# Fitting a minibinder to a charged surface of B1L550

This site on the protein with UniProt accession B1L550 mixes hydrophobic side chains with many acidic ones, across a helical face and nearby loops. A binder has to cover the nonpolar surface while leaving charged groups and exposed backbone with partners or access to water.

Target sequence: MRLPEELLERARDIHSEAPSHRIKLDRVGSFGLKVPVEFKGFLLLAEADVWVSLPEGRRGVDLSRQVEAIYELSNPPKDPFSLCREAAISLLEKLNYADSSGVSIRFDAPLQDGESLKYYGVEISSIASDEIINKIRVEILGMTACPCTAELIRAYKSSEIAATHTQRSLGILEVSTKAEHPDPDKLASIIERAMSSPLRTYTKRPDEGGLVIRSLSNARLAEDVVREMIHLFLEEFGHLPEDTHILAAVRSMESVHMHDIYAERSFSLDEIRKEISSH

Starting minibinder, 89 residues: SEFTVEAEINGVRIRIEVTVNGREIKITVTIEKDGRHIQWLYGWTDPEKLAKWLEEIERIIKVYGVDPEEVKRLIEEVRRLIEEILERL

Modelled complex:
Amino acid sequence: MRLPEELLERARDIHSEAPSHRIKLDRVGSFGLKVPVEFKGFLLLAEADVWVSLPEGRRGVDLSRQVEAIYELSNPPKDPFSLCREAAISLLEKLNYADSSGVSIRFDAPLQDGESLKYYGVEISSIASDEIINKIRVEILGMTACPCTAELIRAYKSSEIAATHTQRSLGILEVSTKAEHPDPDKLASIIERAMSSPLRTYTKRPDEGGLVIRSLSNARLAEDVVREMIHLFLEEFGHLPEDTHILAAVRSMESVHMHDIYAERSFSLDEIRKEISSH
Amino acid sequence: SEFTVEAEINGVRIRIEVTVNGREIKITVTIEKDGRHIQWLYGWTDPEKLAKWLEEIERIIKVYGVDPEEVKRLIEEVRRLIEEILERL
Repeated sequence: MRLPEELLERARDIHSEAPSHRIKLDRVGSFGLKVPVEFKGFLLLAEADVWVSLPEGRRGVDLSRQVEAIYELSNPPKDPFSLCREAAISLLEKLNYADSSGVSIRFDAPLQDGESLKYYGVEISSIASDEIINKIRVEILGMTACPCTAELIRAYKSSEIAATHTQRSLGILEVSTKAEHPDPDKLASIIERAMSSPLRTYTKRPDEGGLVIRSLSNARLAEDVVREMIHLFLEEFGHLPEDTHILAAVRSMESVHMHDIYAERSFSLDEIRKEISSH
Repeated sequence: SEFTVEAEINGVRIRIEVTVNGREIKITVTIEKDGRHIQWLYGWTDPEKLAKWLEEIERIIKVYGVDPEEVKRLIEEVRRLIEEILERL
């Protein structure tokens, strides 16, 4: 049923009124929108959140305009990074009472894995005000091998036994910058290269054996995985603005423990360079 | 090498600052309308990505409801200037 449009002329515009309590709000929006995106030739279903700030003198946000803005930009499906930045700016322009806007987009990114695909988690956001801050978080699983147990076993049998526990570990890189979003495949590659070995969607026994041998030969503490991620990140993305903020982390699902191990470092490019140059 | 292109289209001021360092390109865009401005950048974009970023900049400027033909001419001028610099490399 569609109501008569002439009622719009008689109805109050509730959103533009002043509220009873004049309190500004930081994020008012529509969350969990389904949005099609195109990434590396794949059509993916993404989940998006859109929001704006709300000044203390305005009662409500035109929520249908928020949803309309991102859907108009998502048709036809396009690159999620362009969509994220364009939508953030469009929201701020269209809802001009706001001081800031934001868009986040989440999807599983395909990555070539030999003859098949594997997937890793991507969440991007753009926050627009008098500037744009772009954030990307990448999460990908890898294999880690414990060097402490490997050394103990070597000492026990004088190198007759090469063994240690291996486990899945979740690697995380999160980057917040004024520049464009870093390439998620490069971030995923940094995480995998820092691990003892990548995980595969499928392996046959000769390839599986090779992955285990690789991981044993490249055993690393969770702490050193994080340090290696930082080292590799600086090689690839050291050109980003100095106030770029990074979080590097690993959550290791240790196969010999009832609990996980976690290591994390956050820093700005300026901060880490000073730290490294002091040594 | 560096340059700046400025335009005013339908009351919207646009400034595009470009730095070319070898094969790397930095682009900073500022849009100002009604006393409010927004600025963003593409850090050291390589020449292979240039067309993509210029298309995005064009789409963003059009969000402001300005004459699309004037926006197209602005972007084409920026592209031409970048290409001239790259030809000297």

The binder engages mainly through its fourth strand and first helix. All structures and outcomes here are computed, so experiments might tell a different story. Each design is built from and compared with the reference, the best sequence so far.

## Q to V at 39, R to Y at 59

Changing Q to V at position 39 and R to Y at position 59 greatly reduces predicted binding. In the reference, strand residue Q39 pairs its backbone with target D130 and I132, and helix residue R59 forms a salt bridge with target E86. The new design cannot be placed reliably, and either substitution could be responsible.

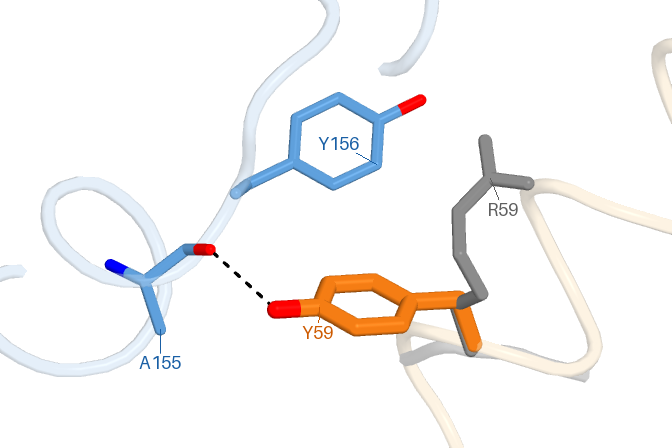
R to Y at position 59 near target A155 and Y156, with the old binder overlaid on the new pose (old side chain gray, new orange, target blue). The close-ups each come from a single predicted structure, whose polar contacts are dashed; the text follows the consensus of the predictions, so the two can differ.

## Y to N at 64

With Y to N at position 64, the design is expected to be a far weaker binder. The helix's Y64 rests against target I89 and E93. No dependable pose emerges with asparagine, which is probably too small to replace the ring.

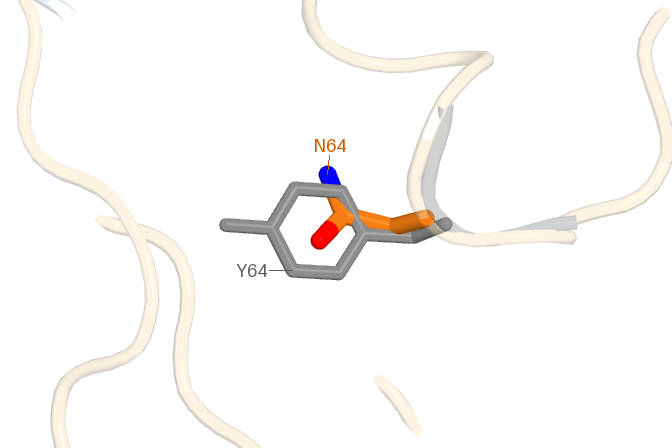
Y to N at position 64, overlaid, with no target residue close enough to draw.

## I to S at 38, W to Y at 53

Combining I to S at position 38 with W to Y at position 53 sharply decreases predicted affinity. Binder I38 originally touches target E131 and I132, and binder W53 meets target E180. Serine's lack of nonpolar surface may matter, but the new placement is uncertain.

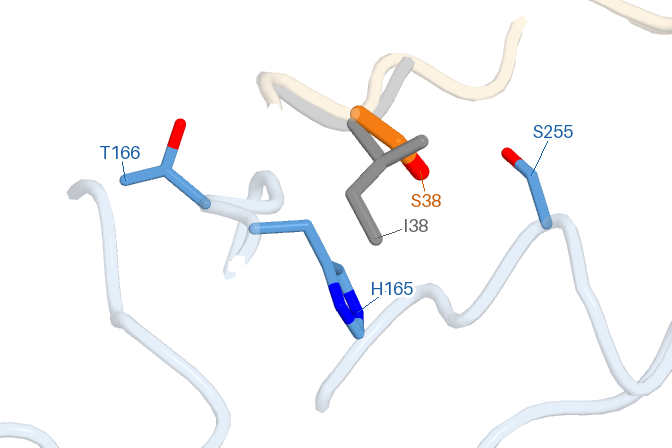
I to S at position 38, overlaid, with target H165, T166 and S255.

## Y to T at 64

Y to T at position 64 is predicted to destabilize the complex severely. The pose is unreliable, and threonine, like asparagine, presumably cannot span target I89 and E93.

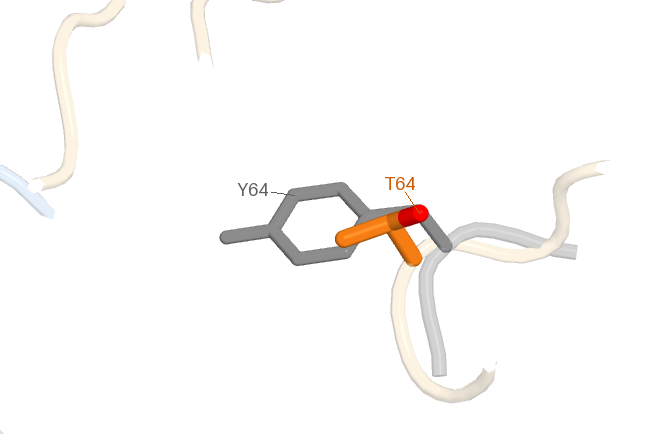
Y to T at position 64, overlaid, with no target residue in drawing range.

## Q to R at 39, W to Y at 53

Q to R at position 39 with W to Y at position 53 improves predicted binding, and this design becomes the reference. Binder R39 retains backbone pairing with target D130 but not I132, while binder Y53 still meets target E180. Positive charge may suit the acidic loop, although no new salt bridge appears and neither substitution is tested alone.

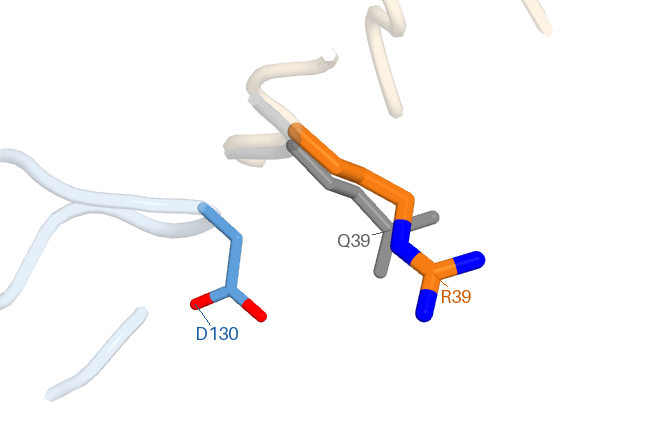
Q to R at position 39, with target D130.

## Y to Q at 42, V to M at 63

Together, Y to Q at position 42 and V to M at position 63 are predicted to be highly deleterious. They replace a strand ring lying against target E180 and a compact helix residue touching target S90 and E93. Without a trustworthy pose, the cause remains open.

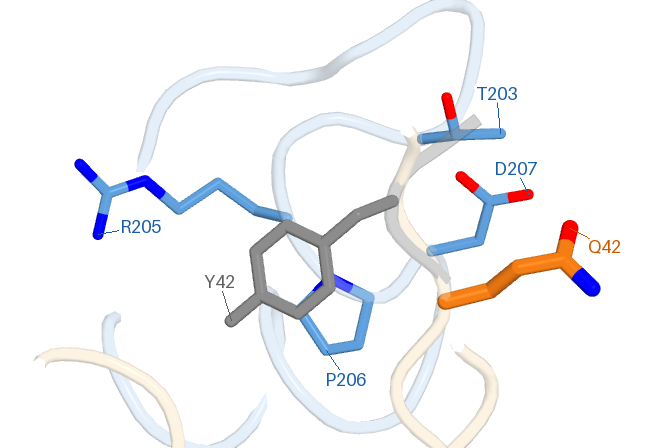
Y to Q at position 42, overlaid, with target T203, R205, P206 and D207.

## W to E at 44

W to E at position 44 leaves predicted binding essentially unchanged, so the reference stays. The strand's tryptophan only grazes target H239. Glutamate makes fuller contact, perhaps offset by losses elsewhere, including the salt bridge from binder K52 to target D79.

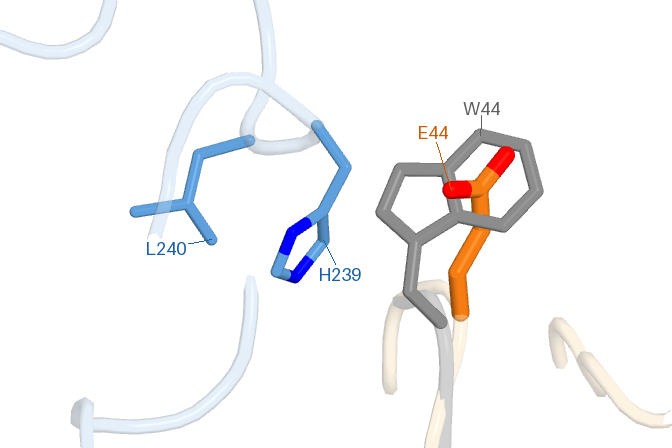
W to E at position 44, with target H239 and L240.

## W to F at 40, V to L at 63

With W to F at position 40 and V to L at position 63, predicted affinity increases slightly, and both are carried forward. The smaller ring still covers target I89 and I132, a good match for a nonpolar side chain. Leucine keeps contact with target S90 but gives up E93.

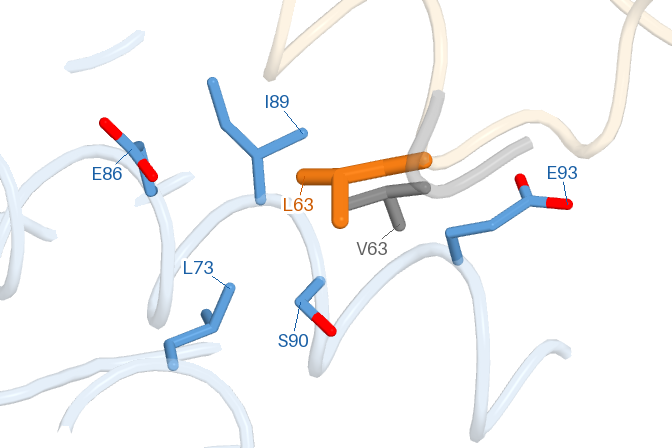
V to L at position 63, with target L73, E86, I89, S90 and E93.

## L to W at 41, G to R at 43, W to R at 44

L to W at position 41, G to R at position 43 and W to R at position 44 are jointly predicted to destabilize the complex. Binder R44 gains a hydrogen bond to target H239, but position 41 loses contact with target A179 and backbone pairing with E180. Binder Y42 and Y53 also leave target E180, suggesting that the altered strand fits this loop less well.

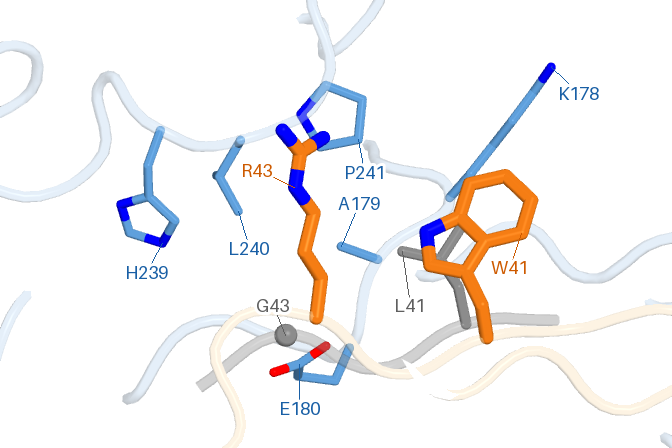
L to W at position 41 and G to R at position 43, with target K178 to E180 and H239 to P241.

## H to Q at 37, I to M at 60

A design with H to Q at position 37 and I to M at position 60 is expected to be a weaker binder. Glutamine only brushes target D130, where histidine sits closer. Methionine adds target R85 to its contacts with E86 and I89, while binder I38 trades target I89 for I132. Either disturbance could account for the decline.

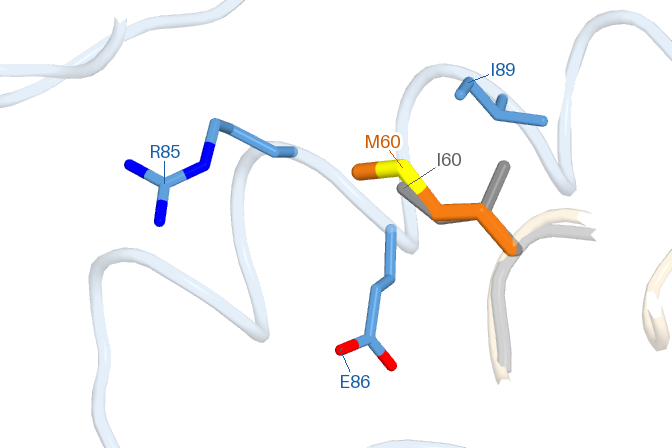
I to M at position 60, with target R85, E86 and I89.

## H to R at 37, G to V at 43, T to V at 45

H to R at position 37, G to V at position 43 and T to V at position 45 together are predicted to stabilize the complex, giving a new reference. Binder V43 keeps the backbone hydrogen bond to target E180 and adds contact with A179; valine also favors strands. Binder R37 merely skims the target and loop residue V45 has no steady partner, but binder R36 gains a hydrogen bond to the backbone of target L92. The credit belongs to the set.

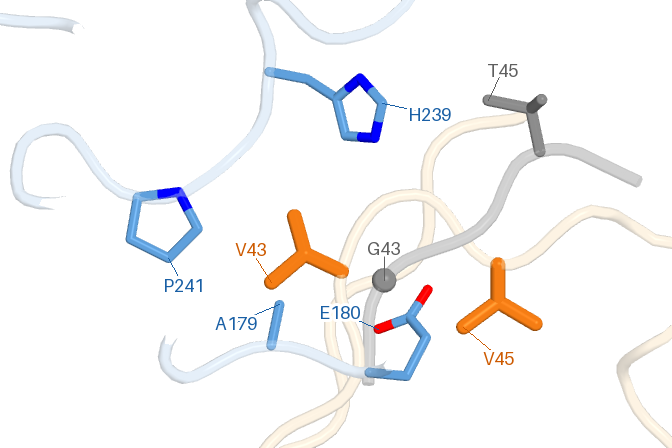
G to V at position 43 and T to V at position 45, with target A179, E180, H239 and P241.

## W to S at 44

W to S at position 44 is predicted to be roughly neutral and is not retained. Serine still touches target H239 and adds hydrogen bonds to H239 and E180, which may simply replace bonds to water.

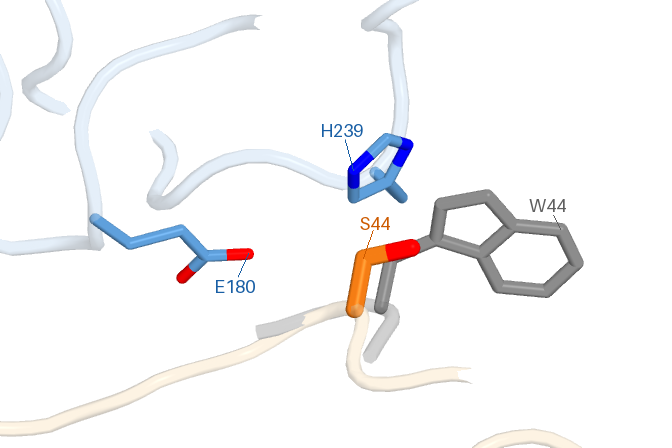
W to S at position 44, with target E180 and H239.

## F to W at 40

Reverting F to W at position 40 decreases predicted affinity. Both rings contact target I89 and I132, so the partners alone do not explain it. Phenylalanine may fit the space better.

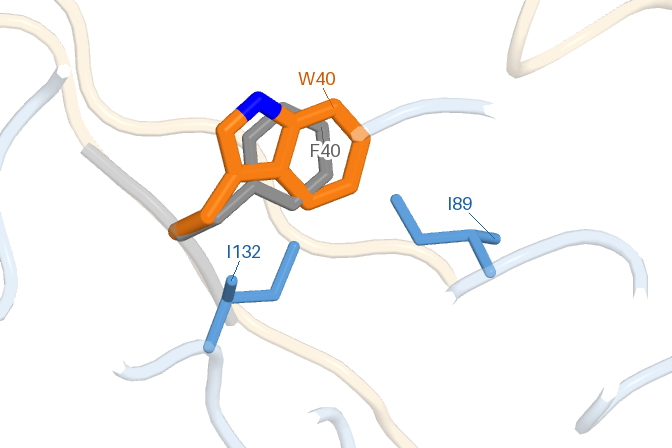
F to W at position 40, with target I89 and I132.

## R to H at 37, F to G at 40, V to G at 43

After R to H at position 37, F to G at position 40 and V to G at position 43, predicted binding is greatly reduced, with no reliable pose. The glycines remove side chains covering target I89, I132 and A179 and may loosen the strand, though the three effects cannot be separated.

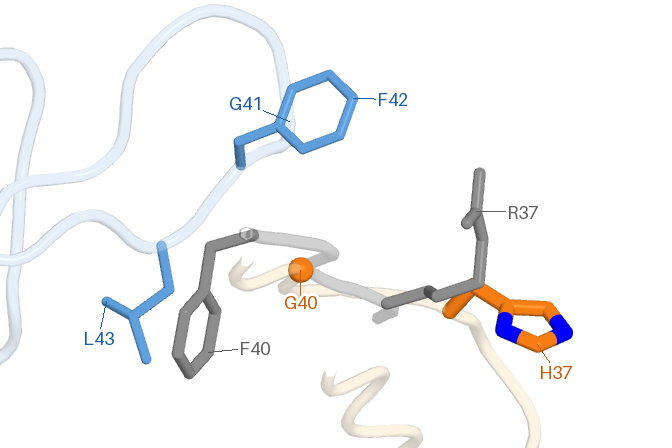
F to G at position 40 and R to H at position 37, overlaid, with target G41, F42 and L43.

## W to I at 44

W to I at position 44 is predicted to be beneficial and joins the reference. Isoleucine gives up contact with target H239 and hardly reaches E180, while binder V45 now settles against target H239. The gain may be indirect, with a β-branched residue steadying the strand and positioning its neighbor.

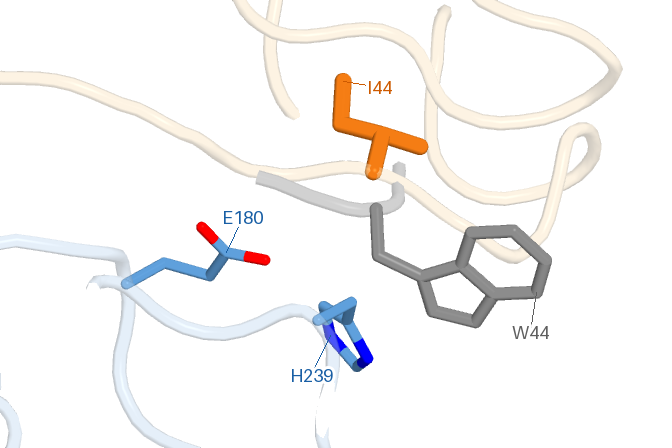
W to I at position 44, with target E180 and H239.

## F to Y at 40

F to Y at position 40 is predicted to be deleterious. The ring still meets target I89 and I132, but the added hydroxyl plausibly brings unwanted bulk and polarity to this hydrophobic patch.

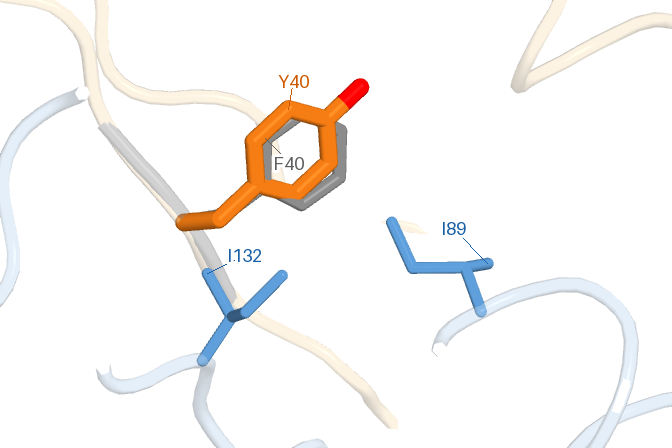
F to Y at position 40, with target I89 and I132.

## Y to N at 64 in the current reference

In this background, Y to N at position 64 reduces predicted binding. Asparagine loses target I89 and scarcely reaches E93, supporting a role for the ring. The penalty is smaller than before, perhaps because the rest of the interface now holds the pose.

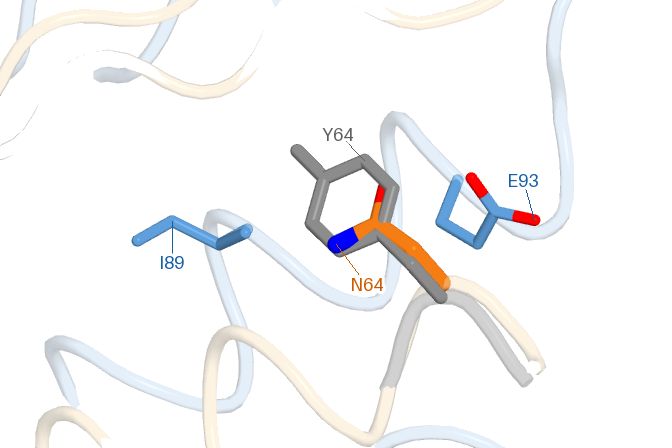
Y to N at position 64, with target I89 and E93.

## What the target asks of a binder

The best design is the reference carrying I44, which is expected to be a far stronger binder than the start and has a confidently modelled interface. It also carries R37, R39, F40, V43, V45, Y53 and L63.

Final sequence: SEFTVEAEINGVRIRIEVTVNGREIKITVTIEKDGRRIRFLYVIVDPEKLAKYLEEIERIIKLYGVDPEEVKRLIEEVRRLIEEILERL

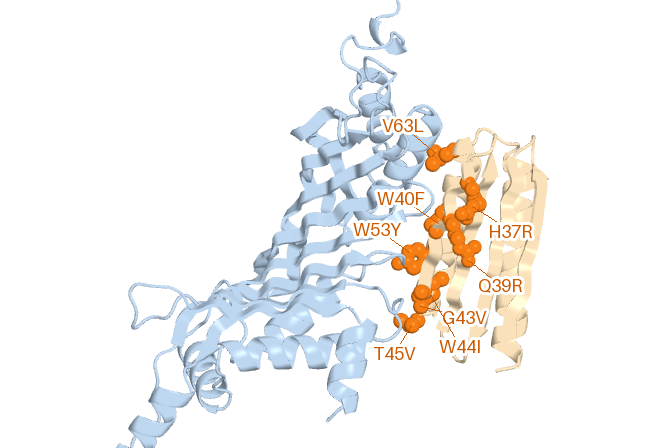
The final complex, with the target pale blue, the binder pale orange and side chains that differ from the start as orange spheres.

The predictions favor nonpolar cover over target I89 and I132, supplied by binder I38, F40, I60 and Y64. Single substitutions support phenylalanine over tryptophan or tyrosine at 40, tyrosine over small polar residues at 64, and isoleucine at 44. Binder L41, Y42, V43, V45 and Y53 line the target loops around E180 and H239, though support for these choices, as for R37, R39 and L63, comes only from combined substitutions.

Polar contacts complete the modelled interface. Binder K33, K52, E56 and R59 form salt bridges with target E93, D79, R85 and E86, respectively, while the binder's R36 side chain and R39 backbone bond to target backbone. The predictions favor keeping this arrangement and avoiding designs that strip the fourth strand to glycine or load positions 41 and 43 with bulky residues. Extra hydrogen bonds alone do not ensure a predicted gain.